Shaping a minibinder against a zebra mussel protein

The starting design is an 83-residue minibinder that lays two helices across strands and loops of its target, the mitochondria-eating protein C-terminal domain-containing protein of Dreissena polymorpha, possibly just one domain of it. All structures and binding effects here come from computer prediction, not laboratory testing.

Target: MALADPPLYVDFTAQHGDAFDSTRYTVYEKSGNTIHYLVWPSLYASKGGGLLSKGTAATLRTIEKSDHDNA

Starting design: SNYANIDGLTDEQLRIQIEASVRMVEEFVKNFRGSEGFKEILEAEADFVLDIYEKAKEQGYSEETVRMLRDAHDYFKEIIANN

Folding the sequences together gives this model.
């Protein structure tokens, strides 16, 4: 509540079609290689700061450049 | 479940995430009302917020924070019912 002037940073900049980034997001329901839509934003201590909580993204599987590593 | 890890967040930190989620949904509604999959995506948002609500209750977040989660869920359901 009594945080300093720099606010917490909420990150929902990931876009439909971006590669899924497991360091910032967990998967909603089923695994895939590509972001479909964001379900929950990531939270950081500040812009450019440490991750406090991963967001959650719904994913889909697309045939782009990483179809061989699709989990 | 591991859909979202809210462990260690303060009430204020979680409330900021809730507010951001509501803004994300409002932007989605503005831009995609009537699109194929519109209702399915909103149902997913509502279901996810409900899961967070249950976790916040379990972990003893304030009544205000828990109520914000319930209100967000109800709001998303209302949008679905009206579209």
């Amino acid at each position: 509540m009594a945080l300093a002037d720099p606010p917490l940073y909420v990150d929902f900049t990931a876009q439909h079609g971006d590669a899924f980034d497991s360091t910032r997001y967990t998967v909603y329901e089923k695994s895939g290689n590509t972001i479909h839509y964001l379900v929950w934003p990531s939270l950081y201590a500040s812009k450019g700061g440490g991750l406090l909580s991963k967001g959650t993204a719904a994913t889909l599987r697309t045939i782009e450049k990483s179809d061989h590593d699709n989990a | 479940s591991n859909y979202a890890n809210i462990d260690g967040l303060t009430d204020e930190q979680l409330r900021i995430q809730i507010e951001a989620s509501v803004r994300m949904v409002e932007e989605f509604v503005k831009n995609f009302r009537g699109s194929e999959g519109f209702k399915e995506i909103l149902e997913a948002e509502a279901d996810f917020v409900l899961d967070i609500y249950e976790k916040a209750k379990e972990q003893g977040y304030s009544e205000e924070t828990v109520r914000m989660l319930r209100d967000a869920h109800d709001y998303f359901k209302e949008i679905i019912a009206n579209n």

The binder's first helix covers the target's Leu8, Val10, Phe12, Pro41 and Leu43, and its second covers the target's Tyr28, Tyr37 and Val39. Both meet the target's Trp40. Every replacement below is made in the binder, and each candidate is built from and compared with the best design so far.

Does leucine in place of Gln17 tend to improve or spoil predicted binding? It tends to improve it. In the first helix, glutamine hydrogen-bonds to the target's Trp40 and Pro41 backbone. Leucine gives up those bonds but rests against the target's Val10, Trp40, Pro41 and Leu43. This greasy patch seems to prefer compact nonpolar surface to a long polar side chain. Leu17 is carried forward.

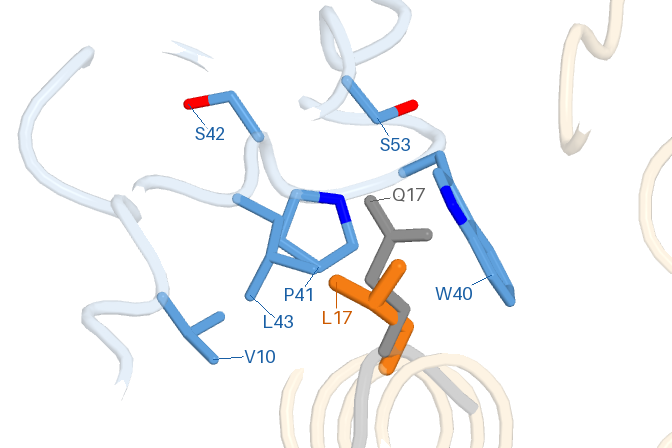
Leucine (orange) in place of Gln17 (gray), with target residues including Val10, Trp40, Pro41 and Leu43 in blue. These views use one predicted model apiece and draw its polar contacts as dashes; a bond that most other predictions lack is treated as absent in the text.

Briefly, what do isoleucine in place of Leu17 and tyrosine in place of Phe48 do to predicted binding? They impair it greatly. Phe48, in the second helix, had nestled among the target's Tyr28, Val39, Trp40 and Thr56, where an added hydroxyl might fit poorly. The candidate cannot be placed reliably on the target, however, so contacts cannot assign the blame. Neither replacement stays.

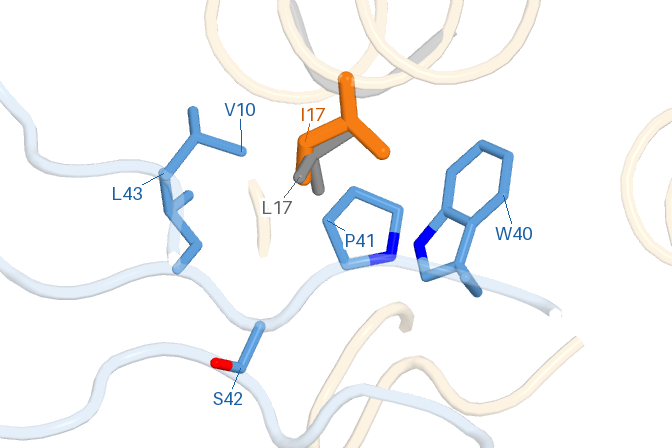
Isoleucine in place of Leu17, laid onto the earlier design's pose near the target's Val10, Trp40, Pro41 and Leu43.

With lysine in place of Glu45, does the modelled binder become less sticky? No, it becomes much stickier. Both side chains reach from the second helix to the target's Val39, but lysine also hydrogen-bonds to the target's Leu38 backbone. Its amine can donate to a backbone carbonyl, which charged glutamate cannot, and this may be part of the gain. Lys45 joins Leu17.

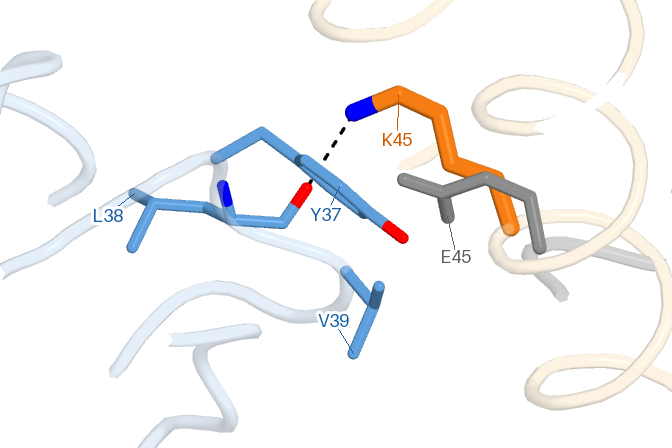
Lysine in place of Glu45, beside the target's Tyr37, Leu38 and Val39.

Would threonine in place of Leu14 and tyrosine in place of Ile16 tighten or loosen the predicted grip? They would loosen it. Isoleucine only grazed the target's Leu8 and Val10, whereas tyrosine lies against both, reaches Leu43 and bonds to the Leu8 backbone. But threonine loses leucine's contact with the target's Trp40, as does the binder's Ile52. Reduced cover of that ring may outweigh the additions, including new hydrogen bonds from the binder's Asn5. The pair is dropped.

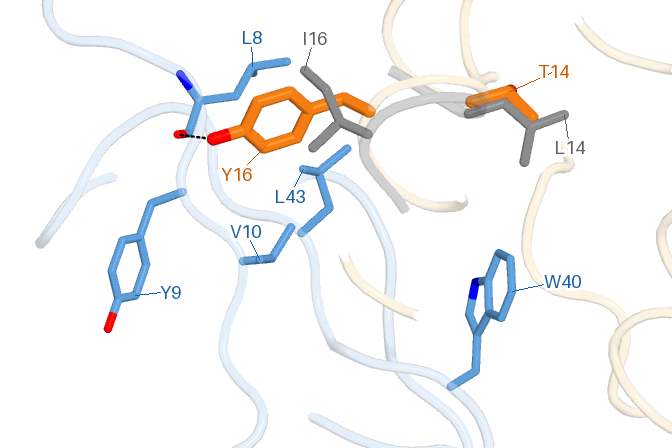
Threonine in place of Leu14 and tyrosine in place of Ile16, with the target's Leu8, Val10, Trp40 and Leu43.

Are valine in place of Ala20 and valine in place of Ile41 likely to make the binder stickier? No, it is predicted to be far less sticky. Val20 still meets the target's Val10 and Phe12, and Val41 its Tyr37, though the binder's Leu17 slips off the target's Pro41. Crowding at position 20 or a poorer fit at 41 could be responsible. Both are discarded.

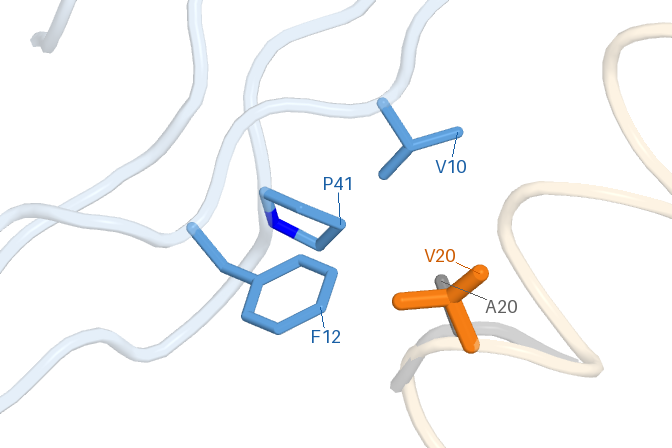
Valine in place of Ala20, near the target's Val10, Phe12 and Pro41.

In which direction do arginine in place of Leu17 and tyrosine in place of Ile52 push computed binding? Sharply downward. Arginine adds hydrogen bonds to the target's Ser53 and the backbone of its Pro41 and Lys54, while tyrosine, like isoleucine, touches its Trp40. Burying a charge on a greasy patch may cost more than the bonds repay, although the tyrosine could also be at fault. Neither is kept.

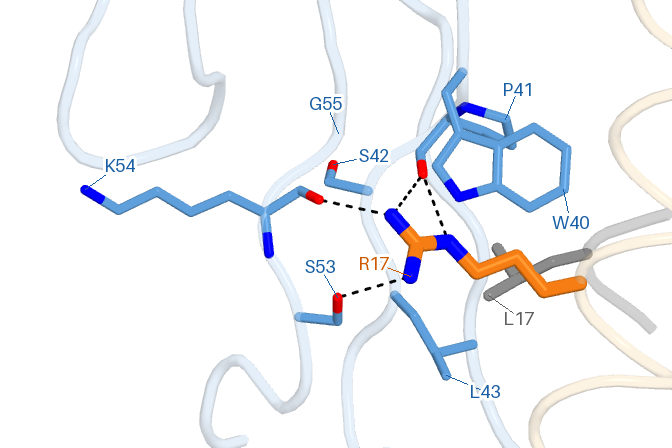
Arginine in place of Leu17, with the target's Trp40, Pro41, Leu43, Ser53 and Lys54.

Does glutamine in place of Ser21 tend to help or harm predicted binding? It harms it badly. Glutamine keeps this first-helix position against the target's Trp40 and adds a hydrogen bond to its Val39 backbone. The contacts do not explain the loss, but the space may suit only a small side chain. Serine stays.

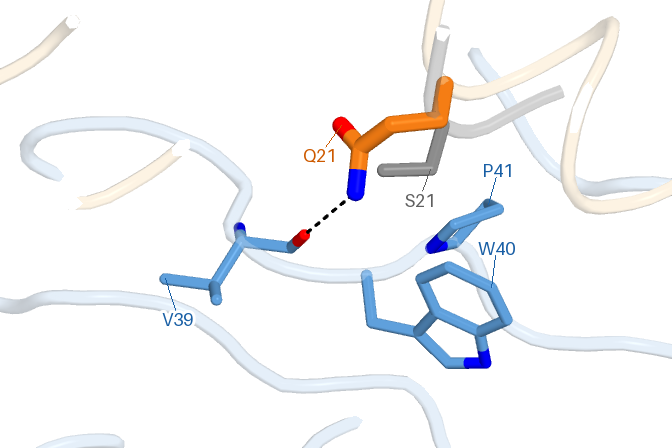
Glutamine in place of Ser21, beside the target's Val39, Trp40 and Pro41.

In short, how do isoleucine in place of Leu17 and arginine in place of Ala44 affect modelled binding? They improve it. Isoleucine keeps leucine's contacts with the target's Trp40, Pro41 and Leu43, and arginine keeps alanine's with its Tyr28 and Tyr37. The binder's Met24 gains the target's Val39 as Lys45 loses it. Arginine can lie favorably along aromatic rings, but neither replacement can be credited alone. Both enter the best design so far, which makes Tyr48 the likelier culprit in the earlier pairing with Ile17.

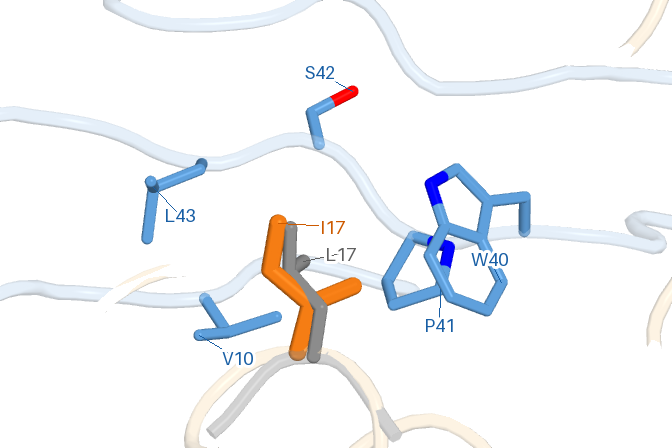
Isoleucine in place of Leu17, with the target's Val10, Trp40, Pro41 and Leu43.

With leucine in place of Arg44, is the binder predicted to become less sticky? Yes, much less. Leucine touches the same target tyrosines, Tyr28 and Tyr37, so the contacts give no reason. Arginine's reach or its flat, charged tip may suit those rings better than a branched hydrocarbon does. Arg44 remains.

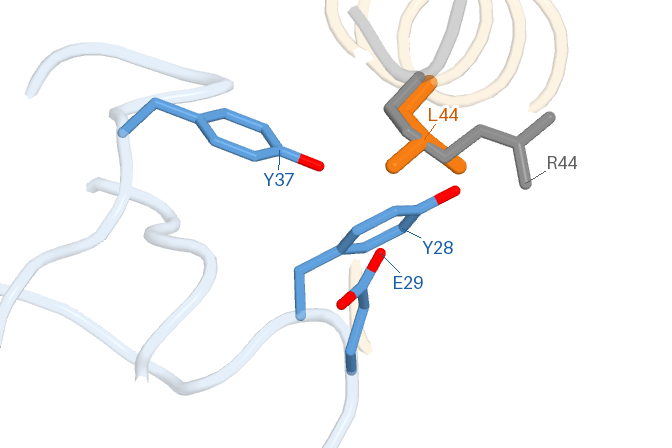
Leucine in place of Arg44, near the target's Tyr28, Glu29 and Tyr37.

Would methionine in place of Phe48 tighten or loosen the computed grip? It would loosen it severely, leaving no dependable bound arrangement. Phenylalanine bridges the target's Tyr28, Val39, Trp40 and Thr56. Methionine is also nonpolar, so the shape and rigidity of the ring probably matter. Phe48 is retained.

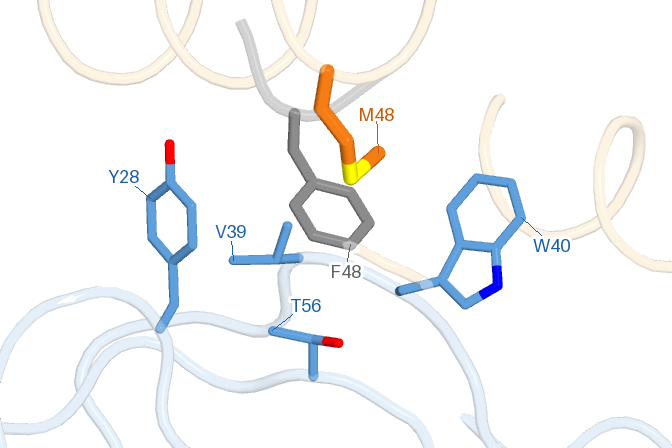
Methionine in place of Phe48, with the target's Tyr28, Val39, Trp40 and Thr56.

Is leucine in place of Ile41 likely to make the binder stickier? No, the prediction is far less sticky. Both isomers lean from the second helix onto the target's Tyr37, so contacts leave the drop unexplained. Together with the earlier valine candidate, this suggests that isoleucine's exact shape matters, and it stays.

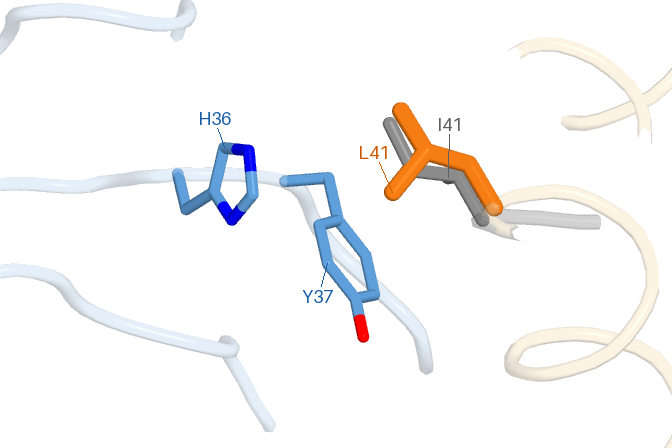
Leucine in place of Ile41, beside the target's His36 and Tyr37.

Which way does threonine in place of Ile17 push predicted binding? Nowhere; it stays about level. Threonine holds the target's Trp40 and Pro41 but lets go of its Leu43, while the binder's Leu9 picks up the target's Ser53. Threonine branches like isoleucine and may preserve enough of the fit. With nothing gained, Ile17 remains.

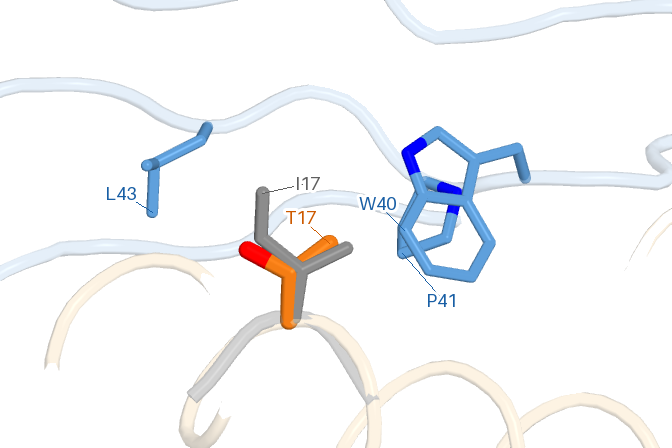
Threonine in place of Ile17, with the target's Trp40, Pro41 and Leu43.

Do serine in place of Tyr3 and arginine in place of Lys45 tend to improve or spoil modelled binding? They spoil it badly. Tyr3, in the binder's opening loop, rested on the target's Tyr28 and Glu29, where serine makes no lasting contact. Arg45 keeps the bond to the target's Leu38 backbone and touches its Tyr37, which the binder's Arg44 now leaves. Either the missing ring or this rearrangement could be costly. Neither replacement is adopted.

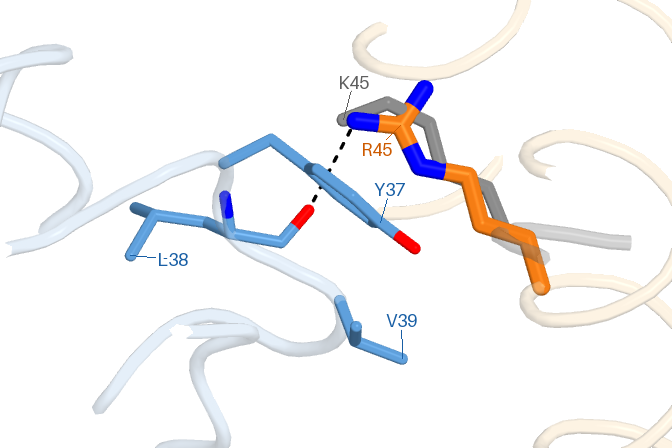
Arginine in place of Lys45, near the target's Tyr37, Leu38 and Val39.

Briefly, what do tyrosine in place of Leu14 and leucine in place of Ile18 mean for computed binding? They impair it heavily. Both new first-helix side chains press on the target's Trp40, which Ile18 only brushed, while the binder's Gln13 loses the target's Leu43. Extra bulk around the tryptophan may unsettle the helix, though the two effects cannot be separated. The pair is set aside.

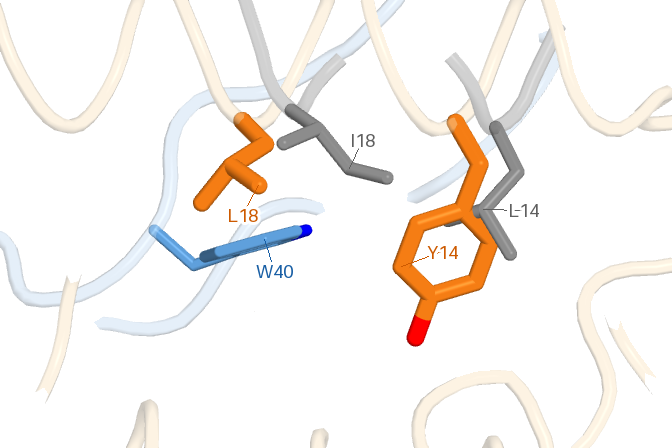
Tyrosine in place of Leu14 and leucine in place of Ile18, around the target's Trp40.

With arginine in place of Ala20 and leucine in place of Arg44, does the modelled binder become less sticky? Yes, far less, and its position on the target becomes uncertain. Arginine may be too large for alanine's spot against the target's Val10 and Phe12. But Leu44 was already damaging alone, so this says little about position 20. Both are dropped.

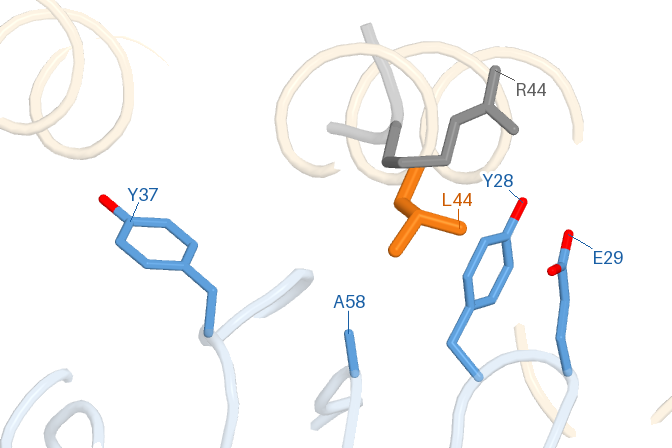
Leucine in place of Arg44, with the target's Tyr28, Glu29, Tyr37 and Ala58.

Would tyrosine in place of Met24 tighten or loosen the predicted grip? It would loosen it. Methionine extends from the first helix to the target's Phe12, Leu38, Val39, Trp40 and Pro41, of which tyrosine keeps only Phe12. The binder's Ile16 and Ser21 also lose contacts. A flexible chain apparently follows this surface better than a stiff ring, so Met24 stays.

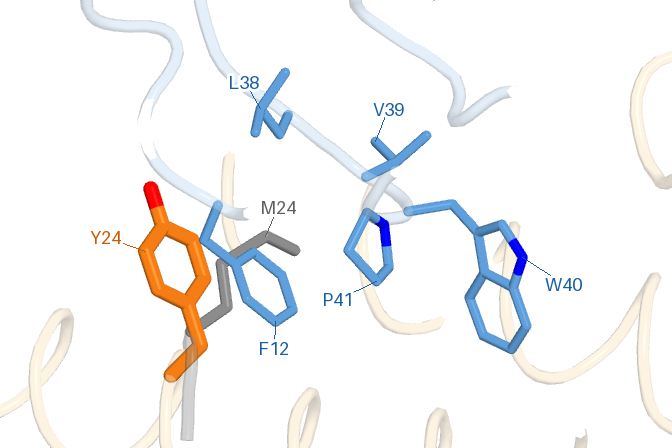
Tyrosine in place of Met24, with the target's Phe12, Leu38, Val39, Trp40 and Pro41.

Are threonine in place of Ile16 and glutamine in place of Lys45 likely to make the binder stickier? No, it is expected to be much less sticky. Threonine still touches the target's Leu8, and glutamine keeps the bond to its Leu38 backbone and reaches its Val39. That bond is evidently no guarantee. Losing the positive charge at 45 or nonpolar surface at 16 may matter, and neither replacement is kept.

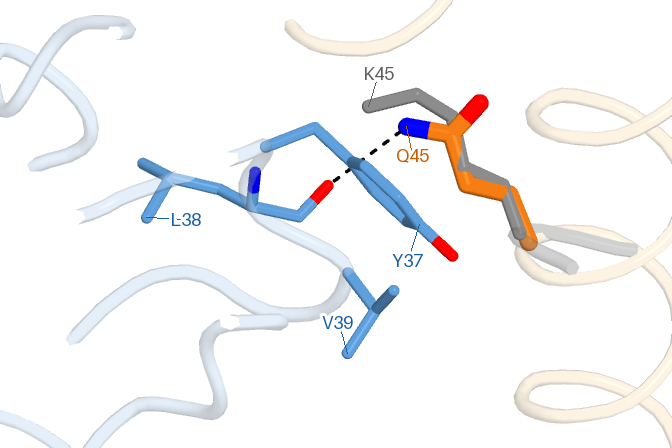
Glutamine in place of Lys45, beside the target's Tyr37, Leu38 and Val39.

The best design overall carries Ile17, Arg44 and Lys45. It is predicted to bind far better than the starting design, with a confidently modelled interface.

Final design: SNYANIDGLTDEQLRIIIEASVRMVEEFVKNFRGSEGFKEILERKADFVLDIYEKAKEQGYSEETVRMLRDAHDYFKEIIANN

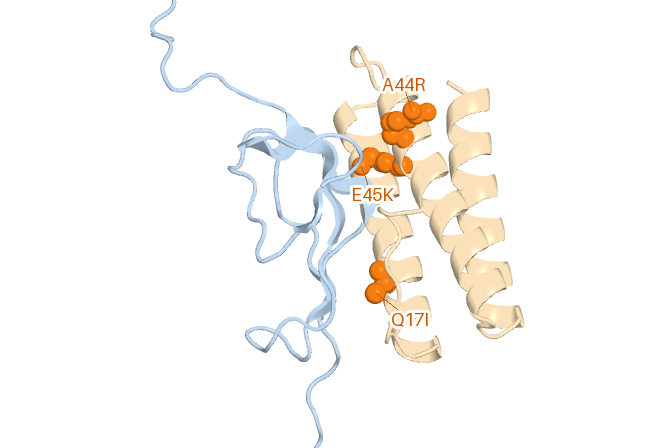
The final complex, with the target pale blue, the binder pale orange and the side chains that differ from the start as orange spheres.

The predictions favor close, mostly nonpolar cover around the target's Trp40. On the binder's first helix, that means a compact side chain at 17 (isoleucine, with threonine about equal), small serine at 21 and flexible methionine at 24. Leu14 and Ala20 also look worth keeping, though they were only changed in pairs. On the second helix, the predictions favor phenylalanine at 48, isoleucine at 41 against the target's Tyr37, arginine at 44 along its Tyr28 and Tyr37, and lysine at 45 reaching its Leu38 backbone.

They disfavor glutamate at 45, leucine at 41 or 44, methionine at 48 and the bulkier side chains tried at 21 and 24. They also caution against chasing hydrogen bonds for their own sake, since on this target the fit of a side chain appears to matter more.